Sequence edits in a minibinder against a STAS domain-containing protein

The target was a STAS domain-containing protein from Pseudomonadota, and the sequence used may represent a single domain of it. Its binding site was mostly helical and mixed nonpolar side chains with serines and charged residues.

Target sequence: MISCDGDRCTLQGPLTMDNVVAVLDEGSRLLPTGPRIVVDLAGVTEVDSAAVSLLLEWRRTAQRSGRKVEFANLSANLKSLAALYGVSDLLGG

Starting sequence of the 88-residue binder: QMESLIRLLIGFIEELVLFARKLVRKYKAGKPKKDIIKMFRKNKRKNKKAVDAIKKVEKAKKYMEDKADAAEDPLEKELLRAVLSDKD

Predicted starting complex, target first:
């Protein structure tokens, strides 16, 4: 699901309630620990509200340790979900 | 893994609270109550798996109940209590 090269990580495949816990756990192992990382969402195919919850959790986790996570290439569906919940500005949408 | 699930469900509950408050603002701005309830039910159906998990995971269920009980606006309270209901 997650591939990282330096401070840029790419997600591939679905991001839904069915896999969001596994993806969160994978991120705890693979996400870089630098001061700024980019999570590229261009490869994410299917999303539901669990995807928004995951991205916000990663943002909170990074903030607790003084790091910034930026999200790139949000799909139209993911942007719509972020707008529905009023969190577009937190995800950079 | 159970702790990860609980954290994500708590975050989803916070999203539901934000959505309910947004809908209450639309109601106070003149949108009919029946339309507000319909919008919230549609969101609940779209998120059936997450809602079902809230009902099964005791800590998440308790958090959802606490958020509904703490809501001061009657419509907000009604919408949030409906998350745990099989009917509404």
């Amino acid at each position: 699901m997650i591939s990282c090269d330096g401070d840029r990580c790419t997600l591939q495949g679905p991001l839904t309630m069915d896999n969001v816990v596994a993806v969160l756990d994978e991120g705890s192992r693979l996400l870089p620990t630098g001061p700024r990382i980019v999570v590229d969402l261009a490869g994410v195919t299917e999303v539901d509200s669990a995807a928004v919850s995951l991205l916000l959790e990663w943002r909170r986790t990074a903030q607790r340790s003084g790091r910034k996570v930026e999200f790139a290439n949000l799909s139209a569906n993911l942007k719509s979900l972020a707008a529905l919940y009023g969190v577009s500005d937190l995800l950079g949408g | 893994q159970m702790e990860s699930l609980i954290r994500l469900l708590i975050g989803f509950i916070e999203e539901l609270v934000l959505f309910a408050r947004k809908l209450v603002r639309k109601y106070k701005a003149g949108k009919p109550k029946k339309d507000i309830i319909k919008m919230f039910r549609k969101n609940k159906r779209k998120n059936k798996k997450a809602v079902d998990a809230i009902k099964k995971v005791e800590k998440a269920k308790k958090y959802m109940e606490d958020k509904a009980d703490a809501a001061e606006d009657p419509l907000e309270k009604e919408l949030l209590r409906a998350v745990l209901s099989d009917k509404d």

Computation, rather than measurement, supplied every structure and every judgment of whether binding rose, fell or held steady. Each mutant was made from the best design so far, called the parent sequence, and compared with it.

Mutant 1. The binder was changed by Q1R+F19S. Its N-terminal Q1 had grazed target V21 and D25, while F19 in helix 1 had rested against target L84 and Y85. What followed was a predicted impairment of binding, and both edits were dropped. The mutant could not be placed reliably on the target. Losing the aromatic ring may have cost nonpolar packing, but the effects of the two edits could not be separated.

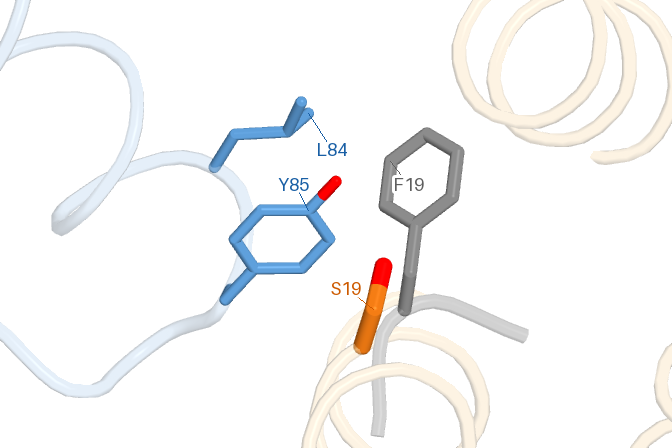
Binder edit F19S is shown with target L84 and Y85, with the old side chain in gray, the new one in orange and target residues in blue. These views use one predicted model apiece and draw its polar contacts as dashes; only those that persist from model to model count as bonds in the text.

Mutant 2. R7G replaced a helix 1 arginine that had formed a salt bridge with target E57. Relative to the parent sequence, it was predicted to bind far worse, so R7 stayed. No dependable model of the complex emerged. Glycine cannot form that salt bridge and tends to loosen helices, and either effect could have contributed.

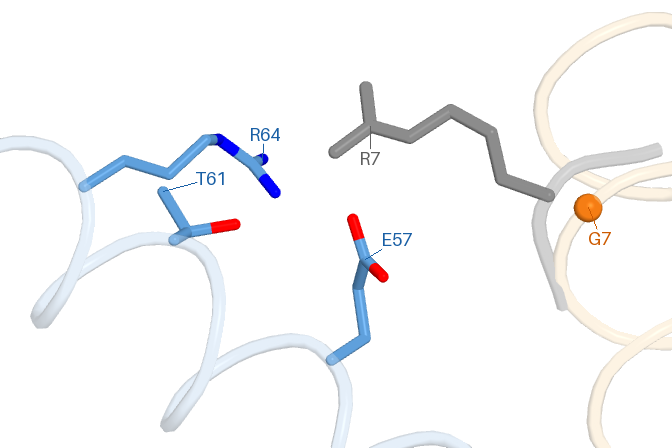
Binder edit R7G is shown with target E57, T61 and R64.

Mutant 3. N47L altered helix 2, where the asparagine had hydrogen-bonded to target S49 and Y85. The mutant was expected to lose affinity and was set aside. Its bound position was uncertain, but leucine would presumably have left those target hydroxyls without a polar partner at this spot.

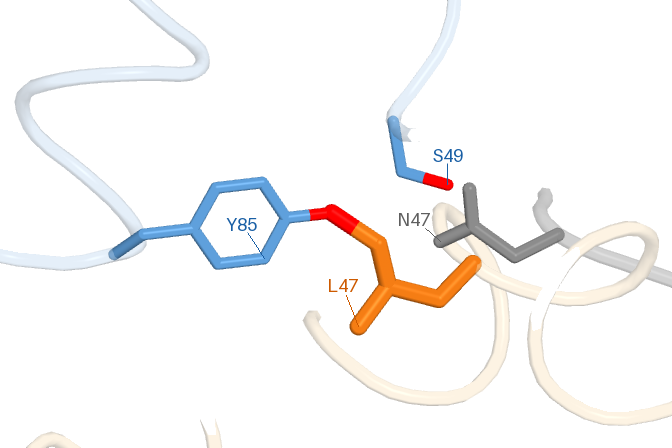
Binder edit N47L is shown with target S49 and Y85.

Mutant 4. L5V shortened a helix 1 side chain that had leaned on target V21. The computed outcome was a less stable complex, and L5 was retained. The model was too uncertain to define new contacts. Valine's shorter reach and poorer fit to helices were both plausible causes.

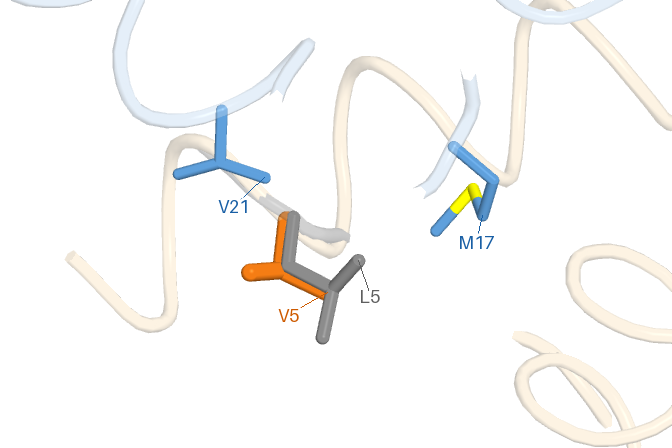
Binder edit L5V is shown with target M17 and V21.

Mutant 5. Q1S replaced the terminal glutamine that had only brushed target V21 and D25. Applied to the parent sequence, it strongly favored predicted binding and was carried forward. Binder S1 hydrogen-bonded to target D25 through both its backbone and its side chain. Elsewhere, binder S4 met target L24, binder E15 gained a hydrogen bond to target S53, and binder L8 traded its backbone bond to that serine for packing. Binder N47 lost its bond to target Y85. The short polar serine probably helped seat the start of helix 1 against the target.

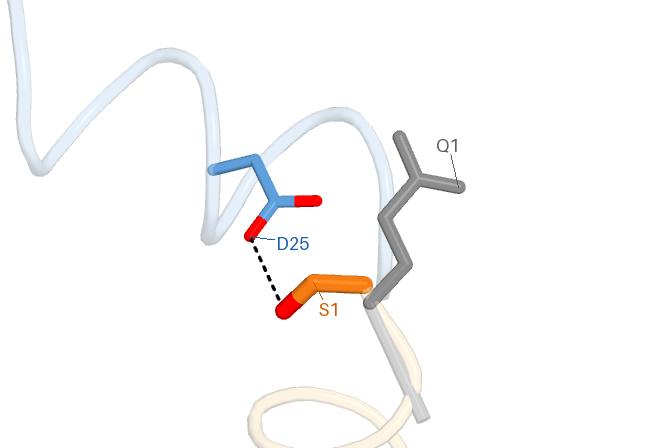
Binder edit Q1S is shown with target D25.

Mutant 6. The binder was changed by E15T+A53N. In helix 1, E15 had lain against target V52, S53 and Y85, hydrogen-bonding to the serine's backbone and side chain. In helix 2, binder A53 had skimmed target M17. The predicted consequence was impaired binding, and neither edit was kept. Binder T15 contacted only target Y85, while binder N53 remained at the edge of the interface. Threonine may have been too short to fill the space, although that edit was not tested alone.

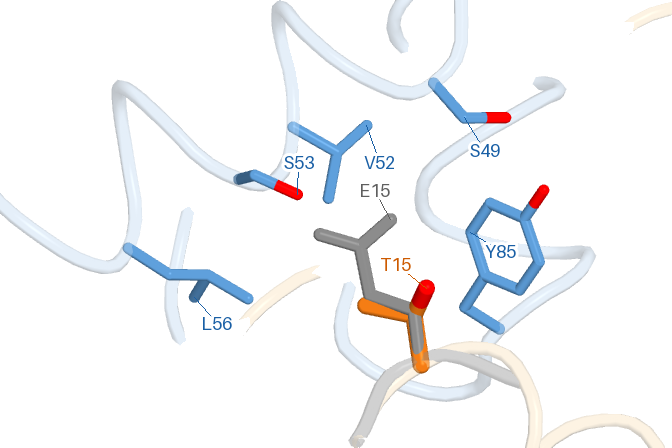
Binder edit E15T is shown with target S49, V52, S53, L56 and Y85.

Mutant 7. F12Y added a hydroxyl to a helix 1 ring that had sat against target S49. Relative to the parent sequence, it was predicted to bind worse and was discarded. The tyrosine kept the same contact, but binder S1 lost a hydrogen bond to target D25. The local contacts did not explain the decline, though the added hydroxyl may have lacked a suitable partner.

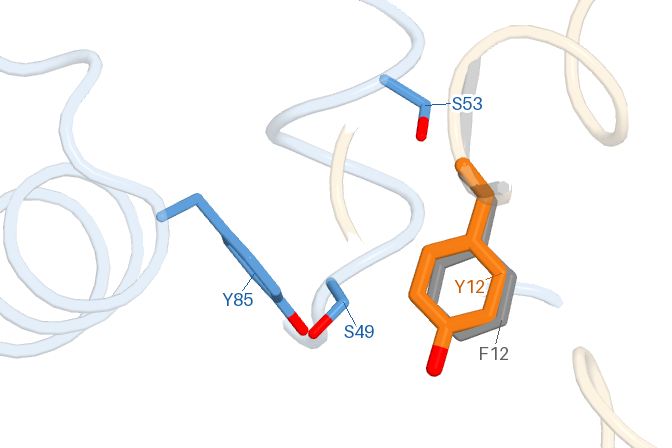
Binder edit F12Y is shown with target S49, S53 and Y85.

Mutant 8. K22A trimmed a helix 1 lysine that had hydrogen-bonded to the backbone of target A83 and L84. The mutant lost predicted affinity, leaving the parent sequence unchanged. Alanine made no lasting contact with the target, suggesting that lysine's long reach to the backbone carbonyls had been useful.

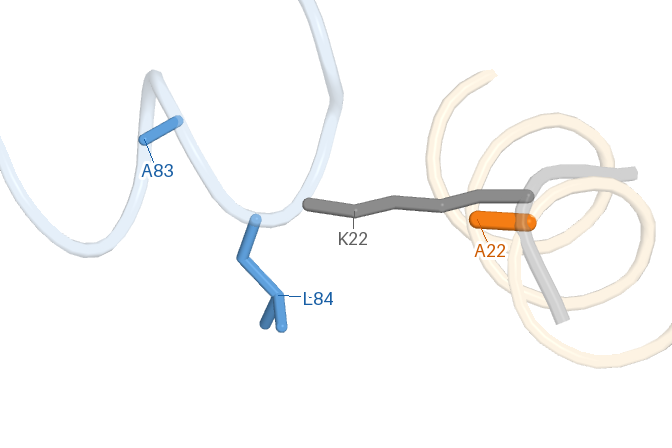
Binder edit K22A is shown with target A83 and L84.

Mutant 9. K22W put an aromatic side chain in place of the same lysine, the partner of the target backbone at A83 and L84. The modelled outcome was a destabilized complex, so K22 stayed. Tryptophan also found no consistent contact. Together, the two replacements suggested that a flexible hydrogen-bond donor mattered more here than size.

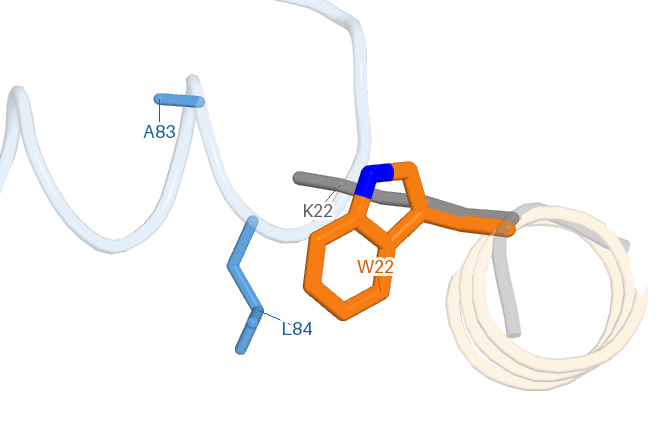
Binder edit K22W is shown with target A83 and L84.

Mutant 10. S1R exchanged the terminal serine, which had hydrogen-bonded to target D25, for arginine. Applied to the parent sequence, it strongly disfavored predicted binding and was rejected. A salt bridge to target D25 replaced the serine's bonds. Binder S4 lost contact with target L24, and binder E15 lost a hydrogen bond to target S53, although binder L8 regained its backbone bond there and binder R7 moved away from the like charge of target R64. The long arginine may have shifted helix 1 at a cost that the new charge pair could not repay.

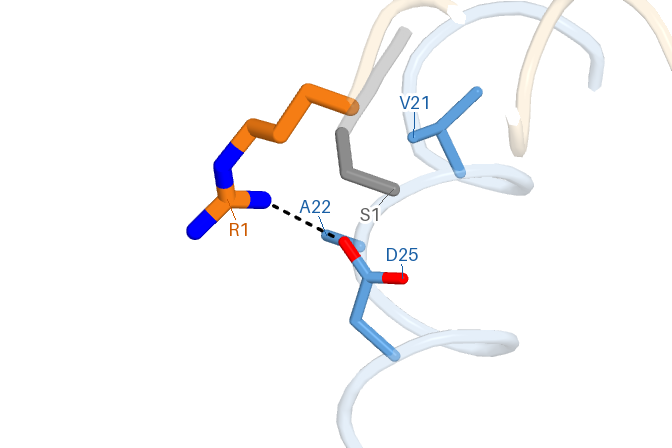
Binder edit S1R is shown with target V21, A22 and D25.

Mutant 11. The binder was changed by K49N in helix 2, where the lysine had pressed against target M17 and D18 and formed a salt bridge with the latter. A large impairment of computed binding followed, and K49 was retained. Asparagine touched only target M17. Being shorter and neutral, it had probably given up an important attraction to this target loop.

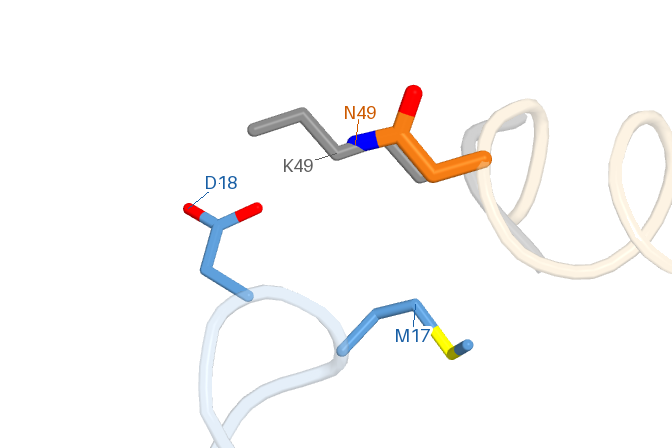
Binder edit K49N is shown with target M17 and D18.

Mutant 12. L8V+F19A made two helix 1 side chains smaller. Binder L8 had nestled among target V20, V21, L24, S53 and L54, and binder F19 had covered target L84 and Y85. Relative to the parent sequence, the mutant was predicted to bind far worse and was dropped. The valine reached only target V20 and the alanine only target Y85, while binder S1 lost a hydrogen bond to target D25. Reduced nonpolar packing was the likely cause, though each edit's share was unknown.

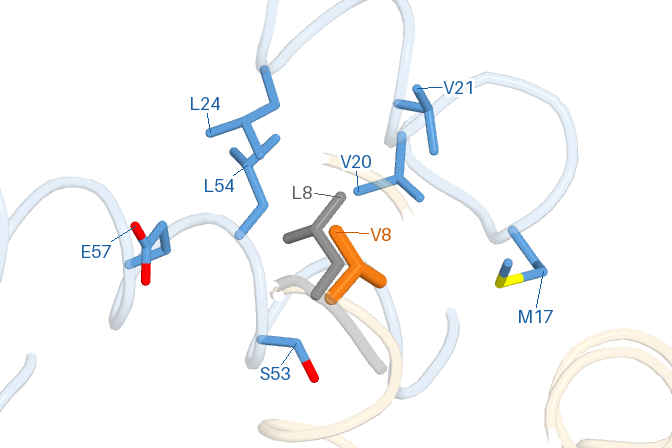
Binder edit L8V is shown with target M17, V20, V21, L24, S53, L54 and E57.

Mutant 13. F12H put histidine in place of the helix 1 phenylalanine beside target S49. The mutant showed a large loss of predicted affinity, so F12 stayed. Histidine exchanged that packing for a hydrogen bond to target S53, while binder S1 and K22 lost bonds to target D25 and L84, respectively. Taken with F12Y, this suggested that the position suited a ring without polar groups.

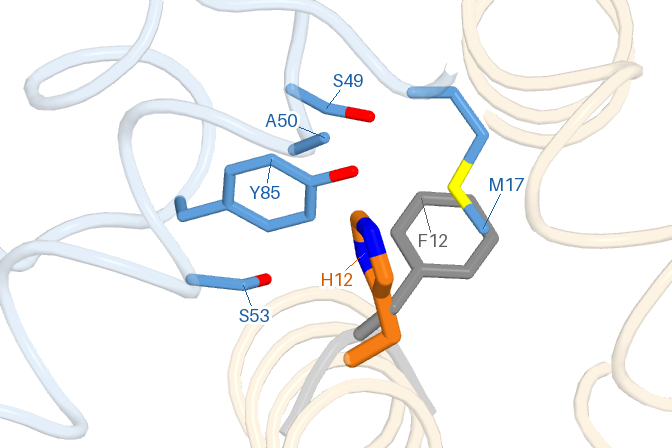
Binder edit F12H is shown with target M17, S49, A50, S53 and Y85.

Mutant 14. A50L+E58P altered two helices. Binder A50 in helix 2 had touched target M17, whereas E58 in helix 3 had made no persistent target contact. The computed outcome was a more stable complex, and both edits entered the parent sequence. Binder L50 spanned target M17, S49 and A50, while the proline stayed out of the interface. Binder N47 recovered its bond to target Y85, and binder K49 lost packing against target D18 but kept the salt bridge. Leucine's wider coverage offered a plausible explanation, but neither edit was tested alone.

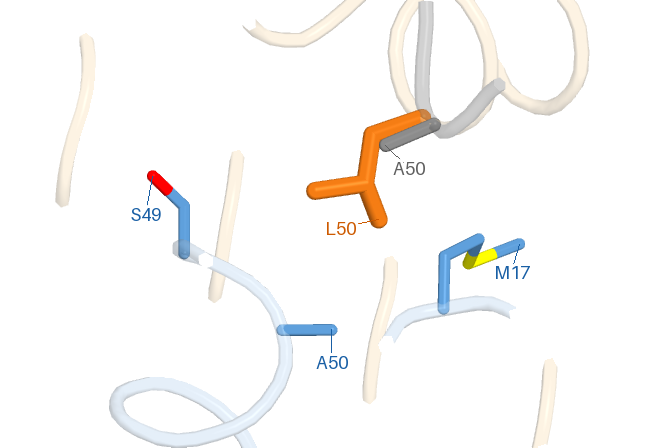
Binder edit A50L is shown with target M17, S49 and A50.

Mutant 15. E15L replaced the helix 1 glutamate that had contacted target V52, S53, L56 and Y85 and hydrogen-bonded to that serine. Applied to the parent sequence, it favored predicted binding and was carried forward. Leucine lay against target V52, S53 and Y85 without those hydrogen bonds, and binder N47 again lost its bond to target Y85. This largely nonpolar patch probably preferred an uncharged side chain with more reach than threonine.

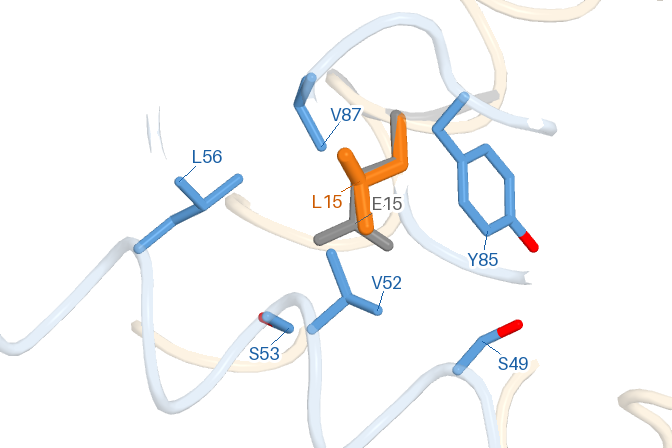
Binder edit E15L is shown with target S49, V52, S53, L56, Y85 and V87.

Mutant 16. The binder was changed by L8I+A82M. In helix 1, L8 had contacted target V20, V21, L24, S53 and L54, with a backbone hydrogen bond to the serine. Binder A82 in helix 4 had no regular target partner. Essentially no net effect on binding was predicted, and the parent sequence stood. Isoleucine kept all those contacts except target V21, and methionine did not engage the target. Similar nonpolar bulk at binder position 8 seemed sufficient.

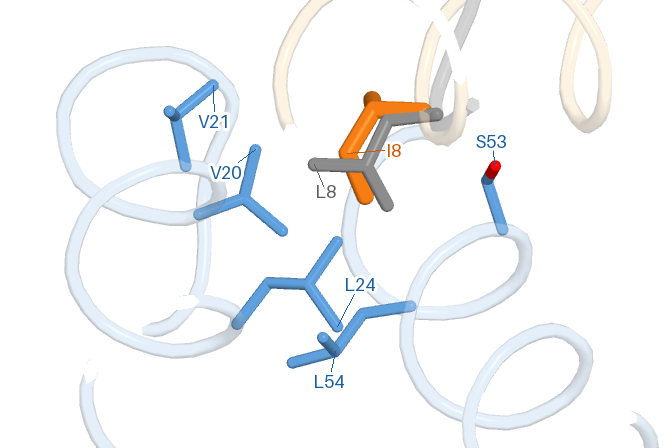
Binder edit L8I is shown with target V20, V21, L24, S53 and L54.

The best design overall was mutant 15, which carried Q1S+E15L+A50L+E58P. It was predicted to bind far better than the starting design, and its interface was modelled with confidence.

Final sequence: SMESLIRLLIGFIELLVLFARKLVRKYKAGKPKKDIIKMFRKNKRKNKKLVDAIKKVPKAKKYMEDKADAAEDPLEKELLRAVLSDKD

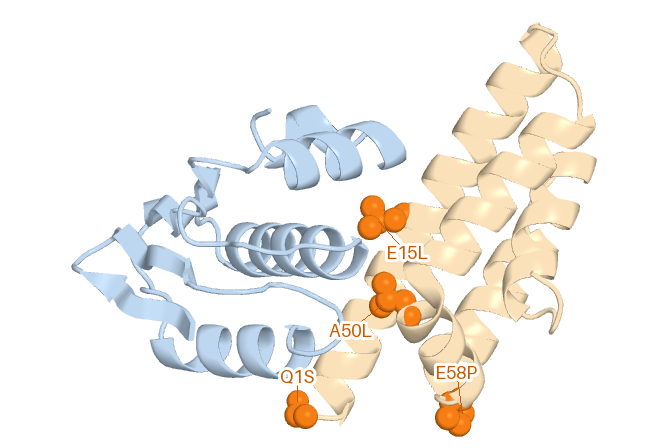
The whole final complex is shown with the target in pale blue, the binder in pale orange and the side chains that differ from the start as orange spheres.

The predictions favored a binder with a well-filled nonpolar face. Leucine or isoleucine at position 8 covered the patch around target V20, L24 and L54, phenylalanine at 12 met target S49, and leucine at 15 met target V52 and Y85. Binder L5 extended this face to target V21. Binder F19 and L50 added packing at target L84 and M17, respectively, although their evidence came only from paired edits.

Around that face, the predictions favored specific polar partners: binder S1 for target D25, binder R7 and K49 for target E57 and D18, binder N47 for target S49, and binder K22 for the target backbone at A83 and L84. They argued against shrinking the binder's nonpolar contact residues, removing those polar partners, adding polarity to the ring at position 12, or trading the terminal serine for arginine.